# Antibody loops against a charged helix-turn-helix surface

A leucine set between a glutamate and a lysine stood out as a hydrophobic point on a heavily charged helix. It belonged to the target, a helix-turn-helix domain from Eubacteriales, against which an antibody Fv was varied.

Target sequence: MPNLKLKAERELKAVNQSEVAKYLGISPNTYWSKENGKTEFTISEAKKLAEYFGVSVMELFFNNLDNNKLTM

Starting antibody: VH: QVQLVQSGAEVKKPGASVKVSCKASGYTFTDHIMNWVRQAPRQGLEWMGMIHTESGIARYAQKFKDRVTMTRDTSTSTVYMELSSLRSEDTAVYYCARAEKIMDGVYLLDYWGQGTLVTVSS VL: DIVMTQTPLSLSVTPGQPASISCRSSESLPNEYDIPKLYWYLHKPGQPPQLLIYLESIRYSGVPDRFSGSGSGTDFTLKISRVEAEDVGVYYCMQNVGSTYTFGGGTKVEIK

Folding the sequences together gives this model.
Amino acid sequence: MPNLKLKAERELKAVNQSEVAKYLGISPNTYWSKENGKTEFTISEAKKLAEYFGVSVMELFFNNLDNNKLTM
Amino acid sequence: QVQLVQSGAEVKKPGASVKVSCKASGYTFTDHIMNWVRQAPRQGLEWMGMIHTESGIARYAQKFKDRVTMTRDTSTSTVYMELSSLRSEDTAVYYCARAEKIMDGVYLLDYWGQGTLVTVSS
Amino acid sequence: DIVMTQTPLSLSVTPGQPASISCRSSESLPNEYDIPKLYWYLHKPGQPPQLLIYLESIRYSGVPDRFSGSGSGTDFTLKISRVEAEDVGVYYCMQNVGSTYTFGGGTKVEIK
Repeated sequence: MPNLKLKAERELKAVNQSEVAKYLGISPNTYWSKENGKTEFTISEAKKLAEYFGVSVMELFFNNLDNNKLTM
Repeated sequence: QVQLVQSGAEVKKPGASVKVSCKASGYTFTDHIMNWVRQAPRQGLEWMGMIHTESGIARYAQKFKDRVTMTRDTSTSTVYMELSSLRSEDTAVYYCARAEKIMDGVYLLDYWGQGTLVTVSS
Repeated sequence: DIVMTQTPLSLSVTPGQPASISCRSSESLPNEYDIPKLYWYLHKPGQPPQLLIYLESIRYSGVPDRFSGSGSGTDFTLKISRVEAEDVGVYYCMQNVGSTYTFGGGTKVEIK
């Protein structure tokens, strides 16, 4: 399953997948596979992504808490 | 043919809120980030924020962060901008503007709504 | 936030003569791996803003070739080689680096 929150954060930041892949130290194809849910991010990669986008790991990867919905 | 049609002009008192709508047609609504830009009388263009229409995640300019909320309804292809605690300096024309993705990570604002005049008068 | 400063505030141009508008950013816009995310808009009275130039120098579809953009680092220029009556309005530079858009203060172009 594609990670919609990660895709949204990347698109809102206006950076391409190659830029994020470079930040993580992985190839663009590897990043694409991870963003689209074909393979998993490591814990280290998840922490780097949270730092890069200025959000929590929980928000990027574990955000199905209905009590804290962001919109109406 | 891409169209962005905004709700009509509004007159508000200071302290009130306003909610402006922007209905999109002629393209896949969730493929494009929507932006809000305003222009006060005799002032330049001022970006207020944007909403990722697929996810519903919004980001706001620092100036408006405490007073603005942007939402969308994918079933009607409509984006909303609500500005609260209105002041006279919030009198402006408010535009929605679609972000067109030229390539991954590169966006431009290609289509704009007709604008919505919001007047805040004491 | 990146501040965009435009000069001049206004121009009064004889028809057929060139015009030049400057925009300066408070920070260098990326240009080593990416073309600078610098844009030019024209806002005519009674119309929404319209895109002229994107990525510093690329003309948007339908924009006449008398419009050209250039620059590097913090200094950017829009040139109109021969100003026509339809070019009247306020010109804005805009940047989109990171998660924000910032417009310059605008340059009003008039025909004298």

All structures, and the effect of every mutation, were computed rather than measured. Antibody residues were labelled heavy or light and numbered sequentially along each chain. Each round was compared with the parent sequence, the best design up to that point.

## The loops around the site

Round 1 combined heavy K101V in CDR-H3 with light Y33F in CDR-L1 and ranked worse. A charge and a hydroxyl were removed, but neither this variant nor the starting antibody could be placed reliably on the target, so contacts offered no explanation.

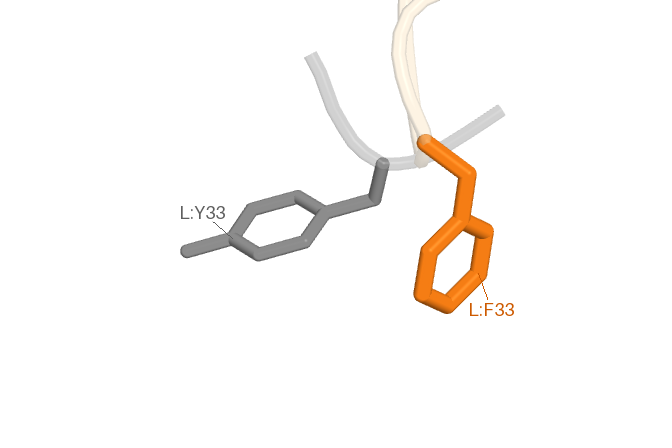
Light Y33F, with the old binder laid onto the new pose and no target residue near enough to draw (close-ups show old side chains in gray, new ones in orange and target residues in blue). These views use one predicted model apiece and draw its polar contacts as dashes; the description keeps to bonds found in a majority of the models.

With heavy S55D, heavy G105V and light G98P in round 2, computed binding went down. Replacing two glycines may have constrained CDR-H3 and CDR-L3, although the pose remained uncertain.

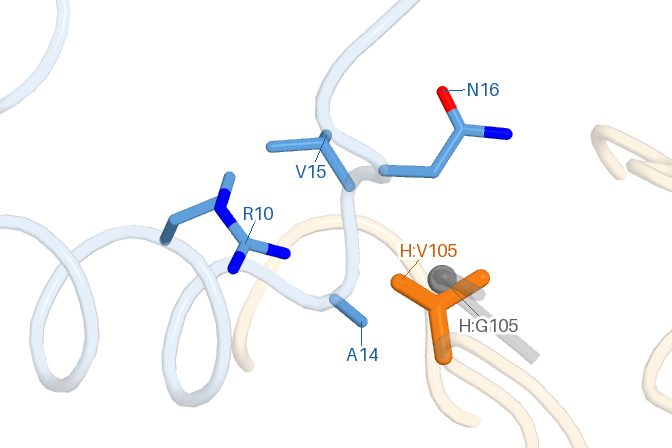
Heavy G105V beside target R10, A14, V15 and N16.

Round 3 tested heavy I33V alone, which was predicted to impair binding. This CDR-H1 position apparently preferred the larger side chain, but no dependable pose showed why.

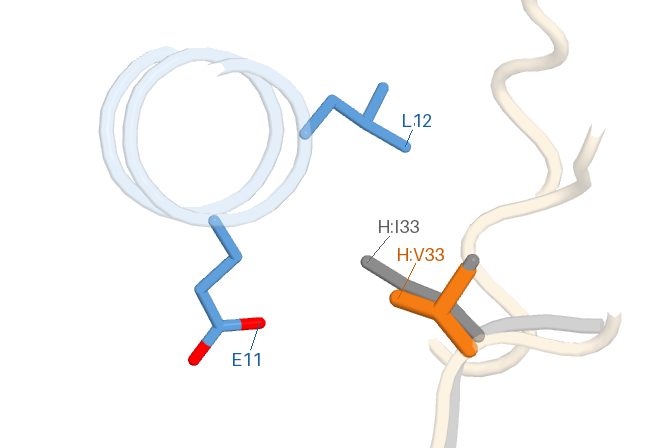
Heavy I33V beside target E11 and L12.

In round 4, light E32K and Y33D ranked better and entered the parent sequence. The antibody now had a credible pose, yet neither CDR-L1 residue held a steady contact, so their benefit may have been indirect.

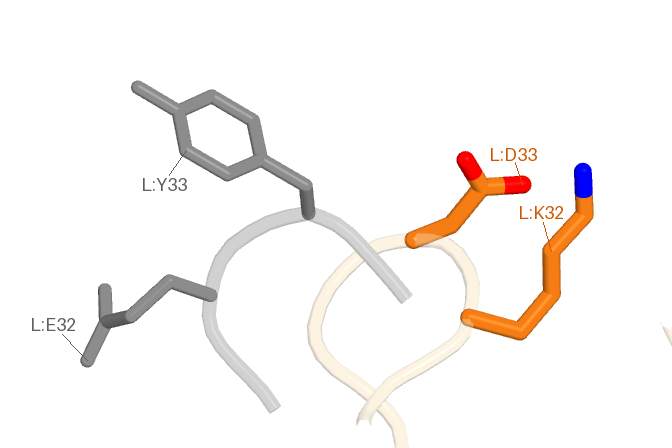
Light E32K and Y33D, with the old binder laid onto the new pose and no target residue in range.

## CDR-H2 and CDR-H3 along the helix

Heavy S55A, heavy K101E and light K32A, tried in round 5, ranked far worse. In the parent sequence, heavy S55 rested against target L4, while the other two made no lasting contact. The variant lost its defined pose. Removing two positive charges and adding a negative one near a glutamate-bearing helix was a possible cause.

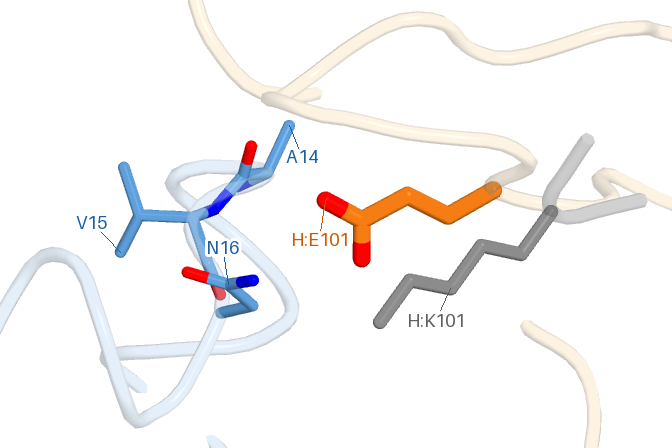
Heavy K101E, laid onto the earlier pose, with target A14, V15 and N16.

Round 6 introduced heavy H52W, E54Y and D104T, and computed binding fell sharply. Heavy H52 had lain against target A8 and L12 and hydrogen-bonded to target E11. Heavy E54 had touched target L4 and formed a salt bridge with target K7, while heavy D104 had met target N16. No reliable pose survived, perhaps because two bulky aromatics displaced closely fitted polar groups.

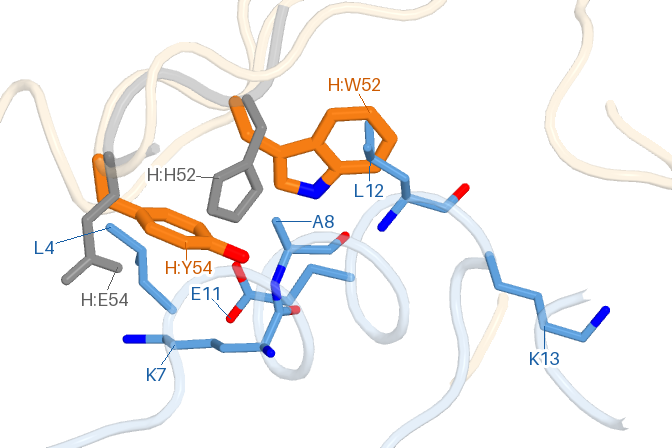
Heavy H52W and E54Y, laid onto the earlier pose, with target L4, K7, A8, E11, L12 and K13.

## The target loop and its neighbours

Light K37R, the sole mutation of round 7, was predicted to improve binding and was kept. The lysine had only grazed target A14, whereas arginine hydrogen-bonded to its backbone, probably helped by the reach of the guanidinium group. The gain came even though light D33 now sat near the like charge of target E19.

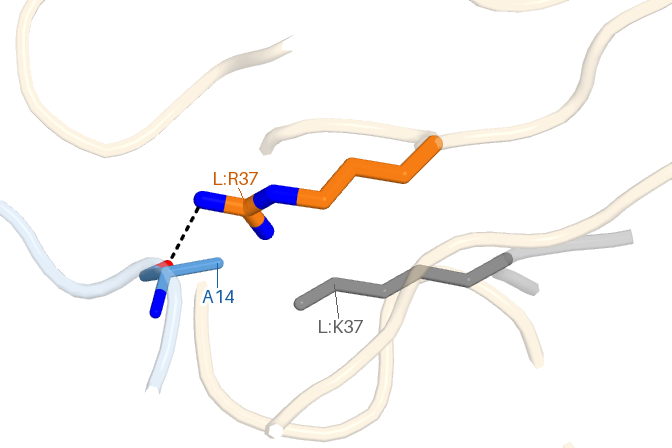
Light K37R beside target A14.

Round 8 paired light K32A with light D34G and left computed binding essentially unchanged. Light position 32 exchanged a contact with target V15 for one with target E19, light position 34 stayed uninvolved, and light N31 gained a hydrogen bond to the backbone of target A14. These shifts brought no net advantage, and the parent sequence stood.

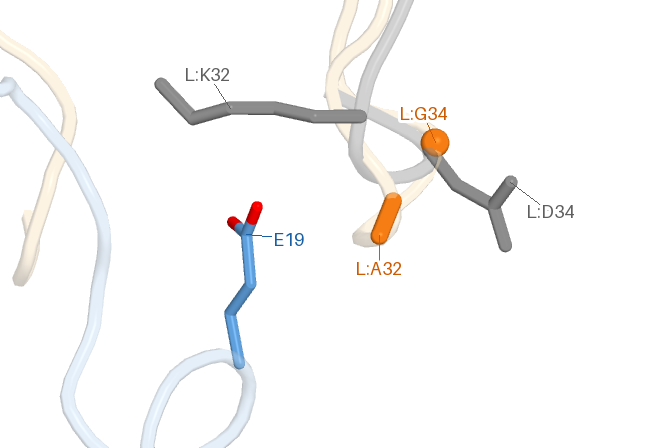
Light K32A and D34G near target E19, with the old binder laid onto the new pose.

In round 9, heavy S55R, heavy G105K and light I35H were expected to hurt binding severely. Heavy S55 had adjoined target L4, heavy G105 had skimmed target A14, V15 and N16, and light I35 had brushed target N16. The variant could not be placed with confidence, suggesting that long cationic side chains fitted poorly where small residues approached the target.

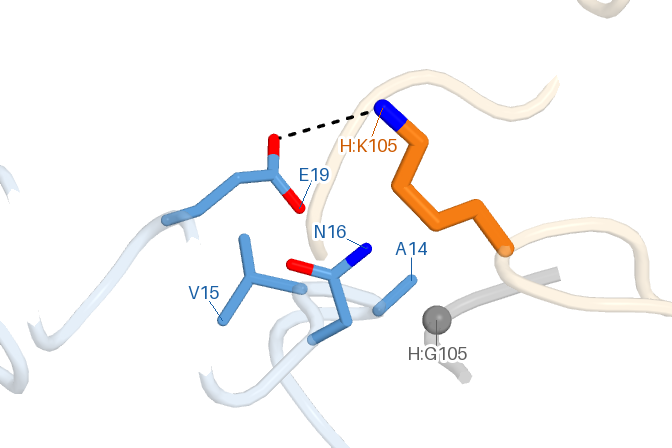
Heavy G105K beside target A14, V15, N16 and E19.

Round 10, comprising heavy I33D, heavy E54D and light K32F, ranked far worse. The pose became uncertain, and with it the contacts of heavy I33 with target E11, heavy E54 with target L4 and K7, and light K32 with target V15. An aspartate facing target E11 would plausibly have been repelled, but its effect was not isolated.

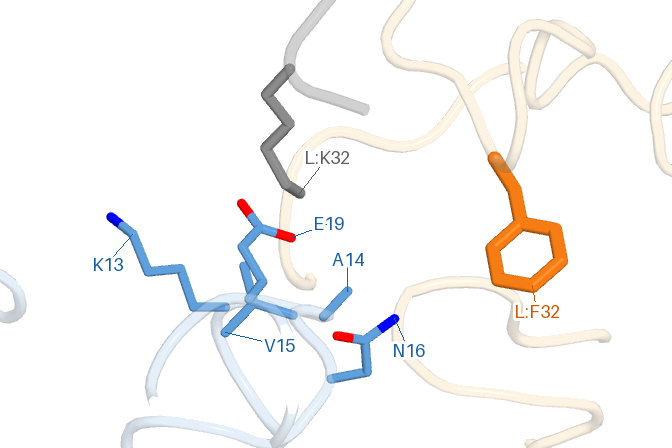
Light K32F, laid onto the earlier pose, with target K13, A14, V15, N16 and E19.

## The CDR-H2 edge at target L4

When round 11 joined heavy S55A to light G98K, computed binding went down. Alanine preserved the contact with target L4, but heavy E54 lost its salt bridge to target K7. Light G98 had lightly touched target L12, K13 and A14, whereas the lysine grazed only target K13, against which light S99 now settled. Bringing two lysines together may have been unfavorable.

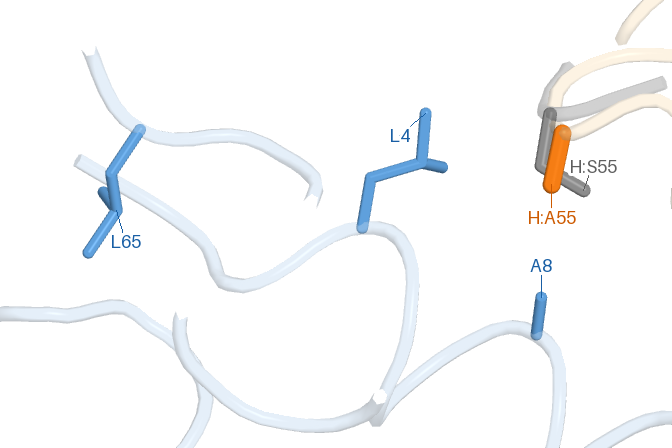
Heavy S55A beside target L4, A8 and L65.

Round 12 combined heavy T53V, heavy S55A and light D34G and ranked better, so all three were carried forward. Only heavy position 55 contacted the target steadily, before or after, and its alanine offered a nonpolar partner to target L4. The salt bridge from heavy E54 to target K7 again disappeared and thus seemed dispensable. This cast suspicion on light G98K in the previous round, without revealing which mutation helped here.

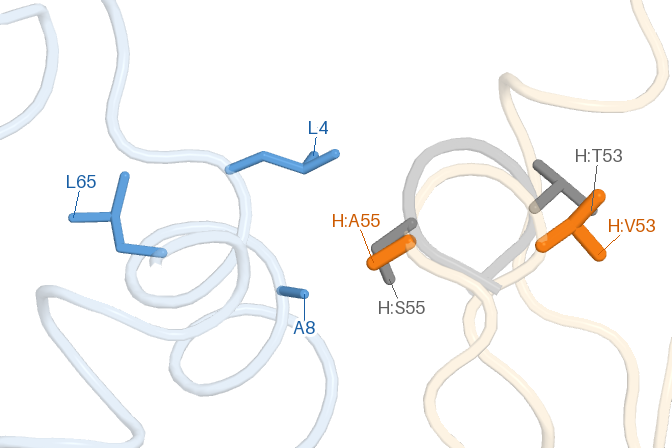
Heavy S55A and T53V with target L4, A8 and L65.

## CDR-H3 and the adjoining light loops

Heavy E54M, D104W and Y107H, in round 13, were predicted to impair binding greatly. Heavy D104 had by then formed a salt bridge with target R10, a contact with target N16 and a hydrogen bond to the backbone of target Q17. Tryptophan merely brushed target A14 and N16, and heavy K101 ended up near the positive charge of target R10. Heavy M54 still met target L4, while heavy H107 kept target A14 and traded packing against target E11 for a backbone hydrogen bond. Loss of the aspartate seemed the likeliest cause.

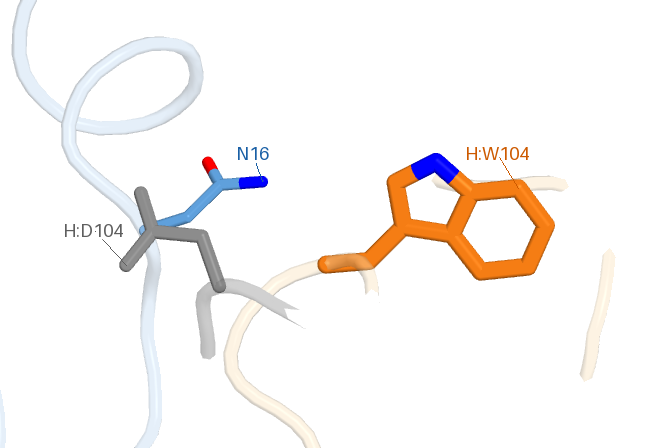
Heavy D104W near target N16, with the old binder laid onto the new pose.

Light G98Q ranked about the same in round 14 and was not retained. Glycine's faint contact with target K13 vanished, and glutamine made no steady replacement, suggesting that a neutral residue here mattered little.

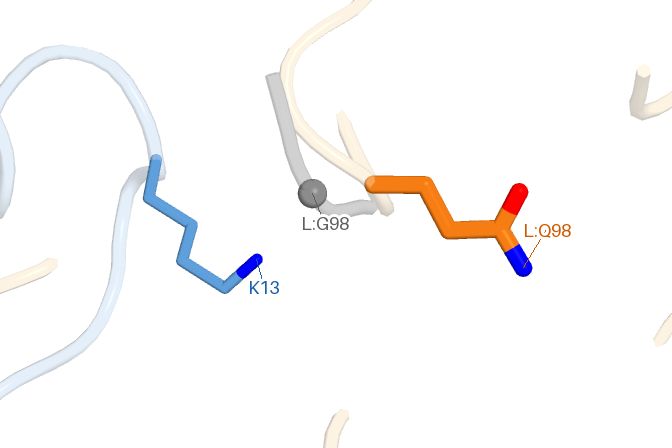
Light G98Q beside target K13.

Round 15 brought heavy D104G and light D33R, which together were expected to hurt binding. Light R33 turned a like-charge approach to target E19 into a salt bridge, and heavy E54 regained target K7. However, heavy G104 kept only a glancing contact with target N16, while heavy K101 lost a salt bridge to target E11 and approached target R10. As in round 13, the aspartate appeared to organize the charges around CDR-H3, and new salt bridges elsewhere did not compensate.

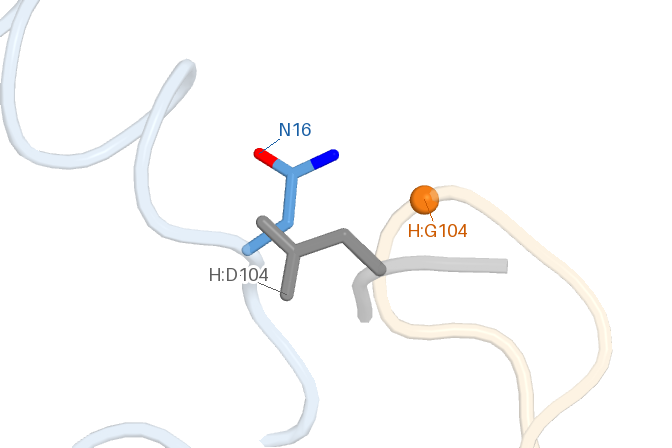
Heavy D104G near target N16, with the old binder laid onto the new pose.

With heavy M103E, heavy L108R and light I58N in round 16, computed binding went up, and the mutations were adopted. None of these positions touched the target steadily in either form, but heavy Y107 gained a hydrogen bond to the backbone of target E11. Exchanging hydrophobic residues for polar ones may have adjusted how CDR-H3 sat.

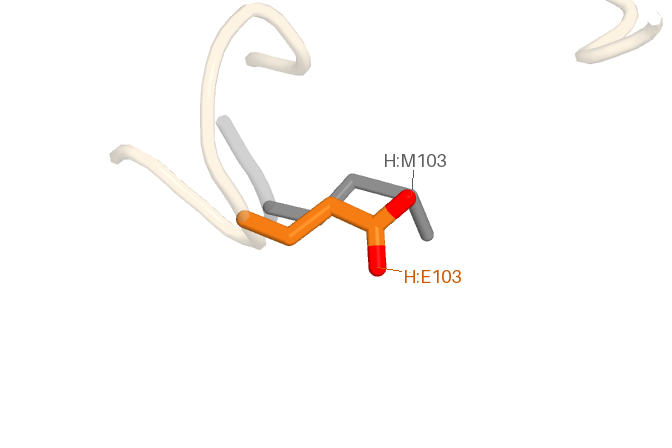
Heavy M103E, with no target residue near enough to draw.

## The assembled interface

The round 16 design was the best overall, ranking far better than the start, with a confidently predicted interface. It carried heavy T53V, S55A, M103E and L108R, and light E32K, Y33D, D34G, K37R and I58N.

Final antibody: VH: QVQLVQSGAEVKKPGASVKVSCKASGYTFTDHIMNWVRQAPRQGLEWMGMIHVEAGIARYAQKFKDRVTMTRDTSTSTVYMELSSLRSEDTAVYYCARAEKIEDGVYRLDYWGQGTLVTVSS VL: DIVMTQTPLSLSVTPGQPASISCRSSESLPNKDGIPRLYWYLHKPGQPPQLLIYLESNRYSGVPDRFSGSGSGTDFTLKISRVEAEDVGVYYCMQNVGSTYTFGGGTKVEIK

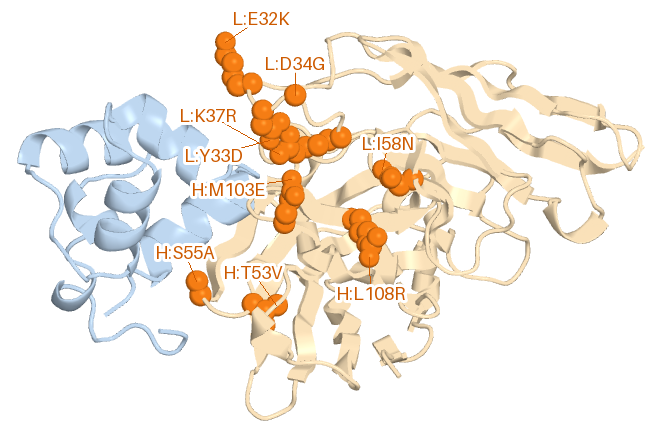
The whole final complex, with the target in pale blue, the binder in pale orange and side chains that differ from the start as orange spheres.

The predictions favored a largely nonpolar cover for target L12, supplied by heavy I33, M50, H52 and I57 and bordered by heavy R59, which paired with target E9. Around it they favored complementary polar groups: an aspartate at heavy 104 for target R10 and the Q17 backbone, heavy K101, H52 and Y107 for target E11, and an arginine at light 37 for the backbone of target A14. A small residue at heavy 55 suited target L4.

They disfavored shortening heavy I33 and, on the evidence of combined mutations only, replacing heavy D104 or K101, or placing bulky side chains at heavy 52, 55 or 105. Charge pairing with target K7 and E19 appeared optional, whereas the predictions favored preserving the network around target R10, E11 and L12.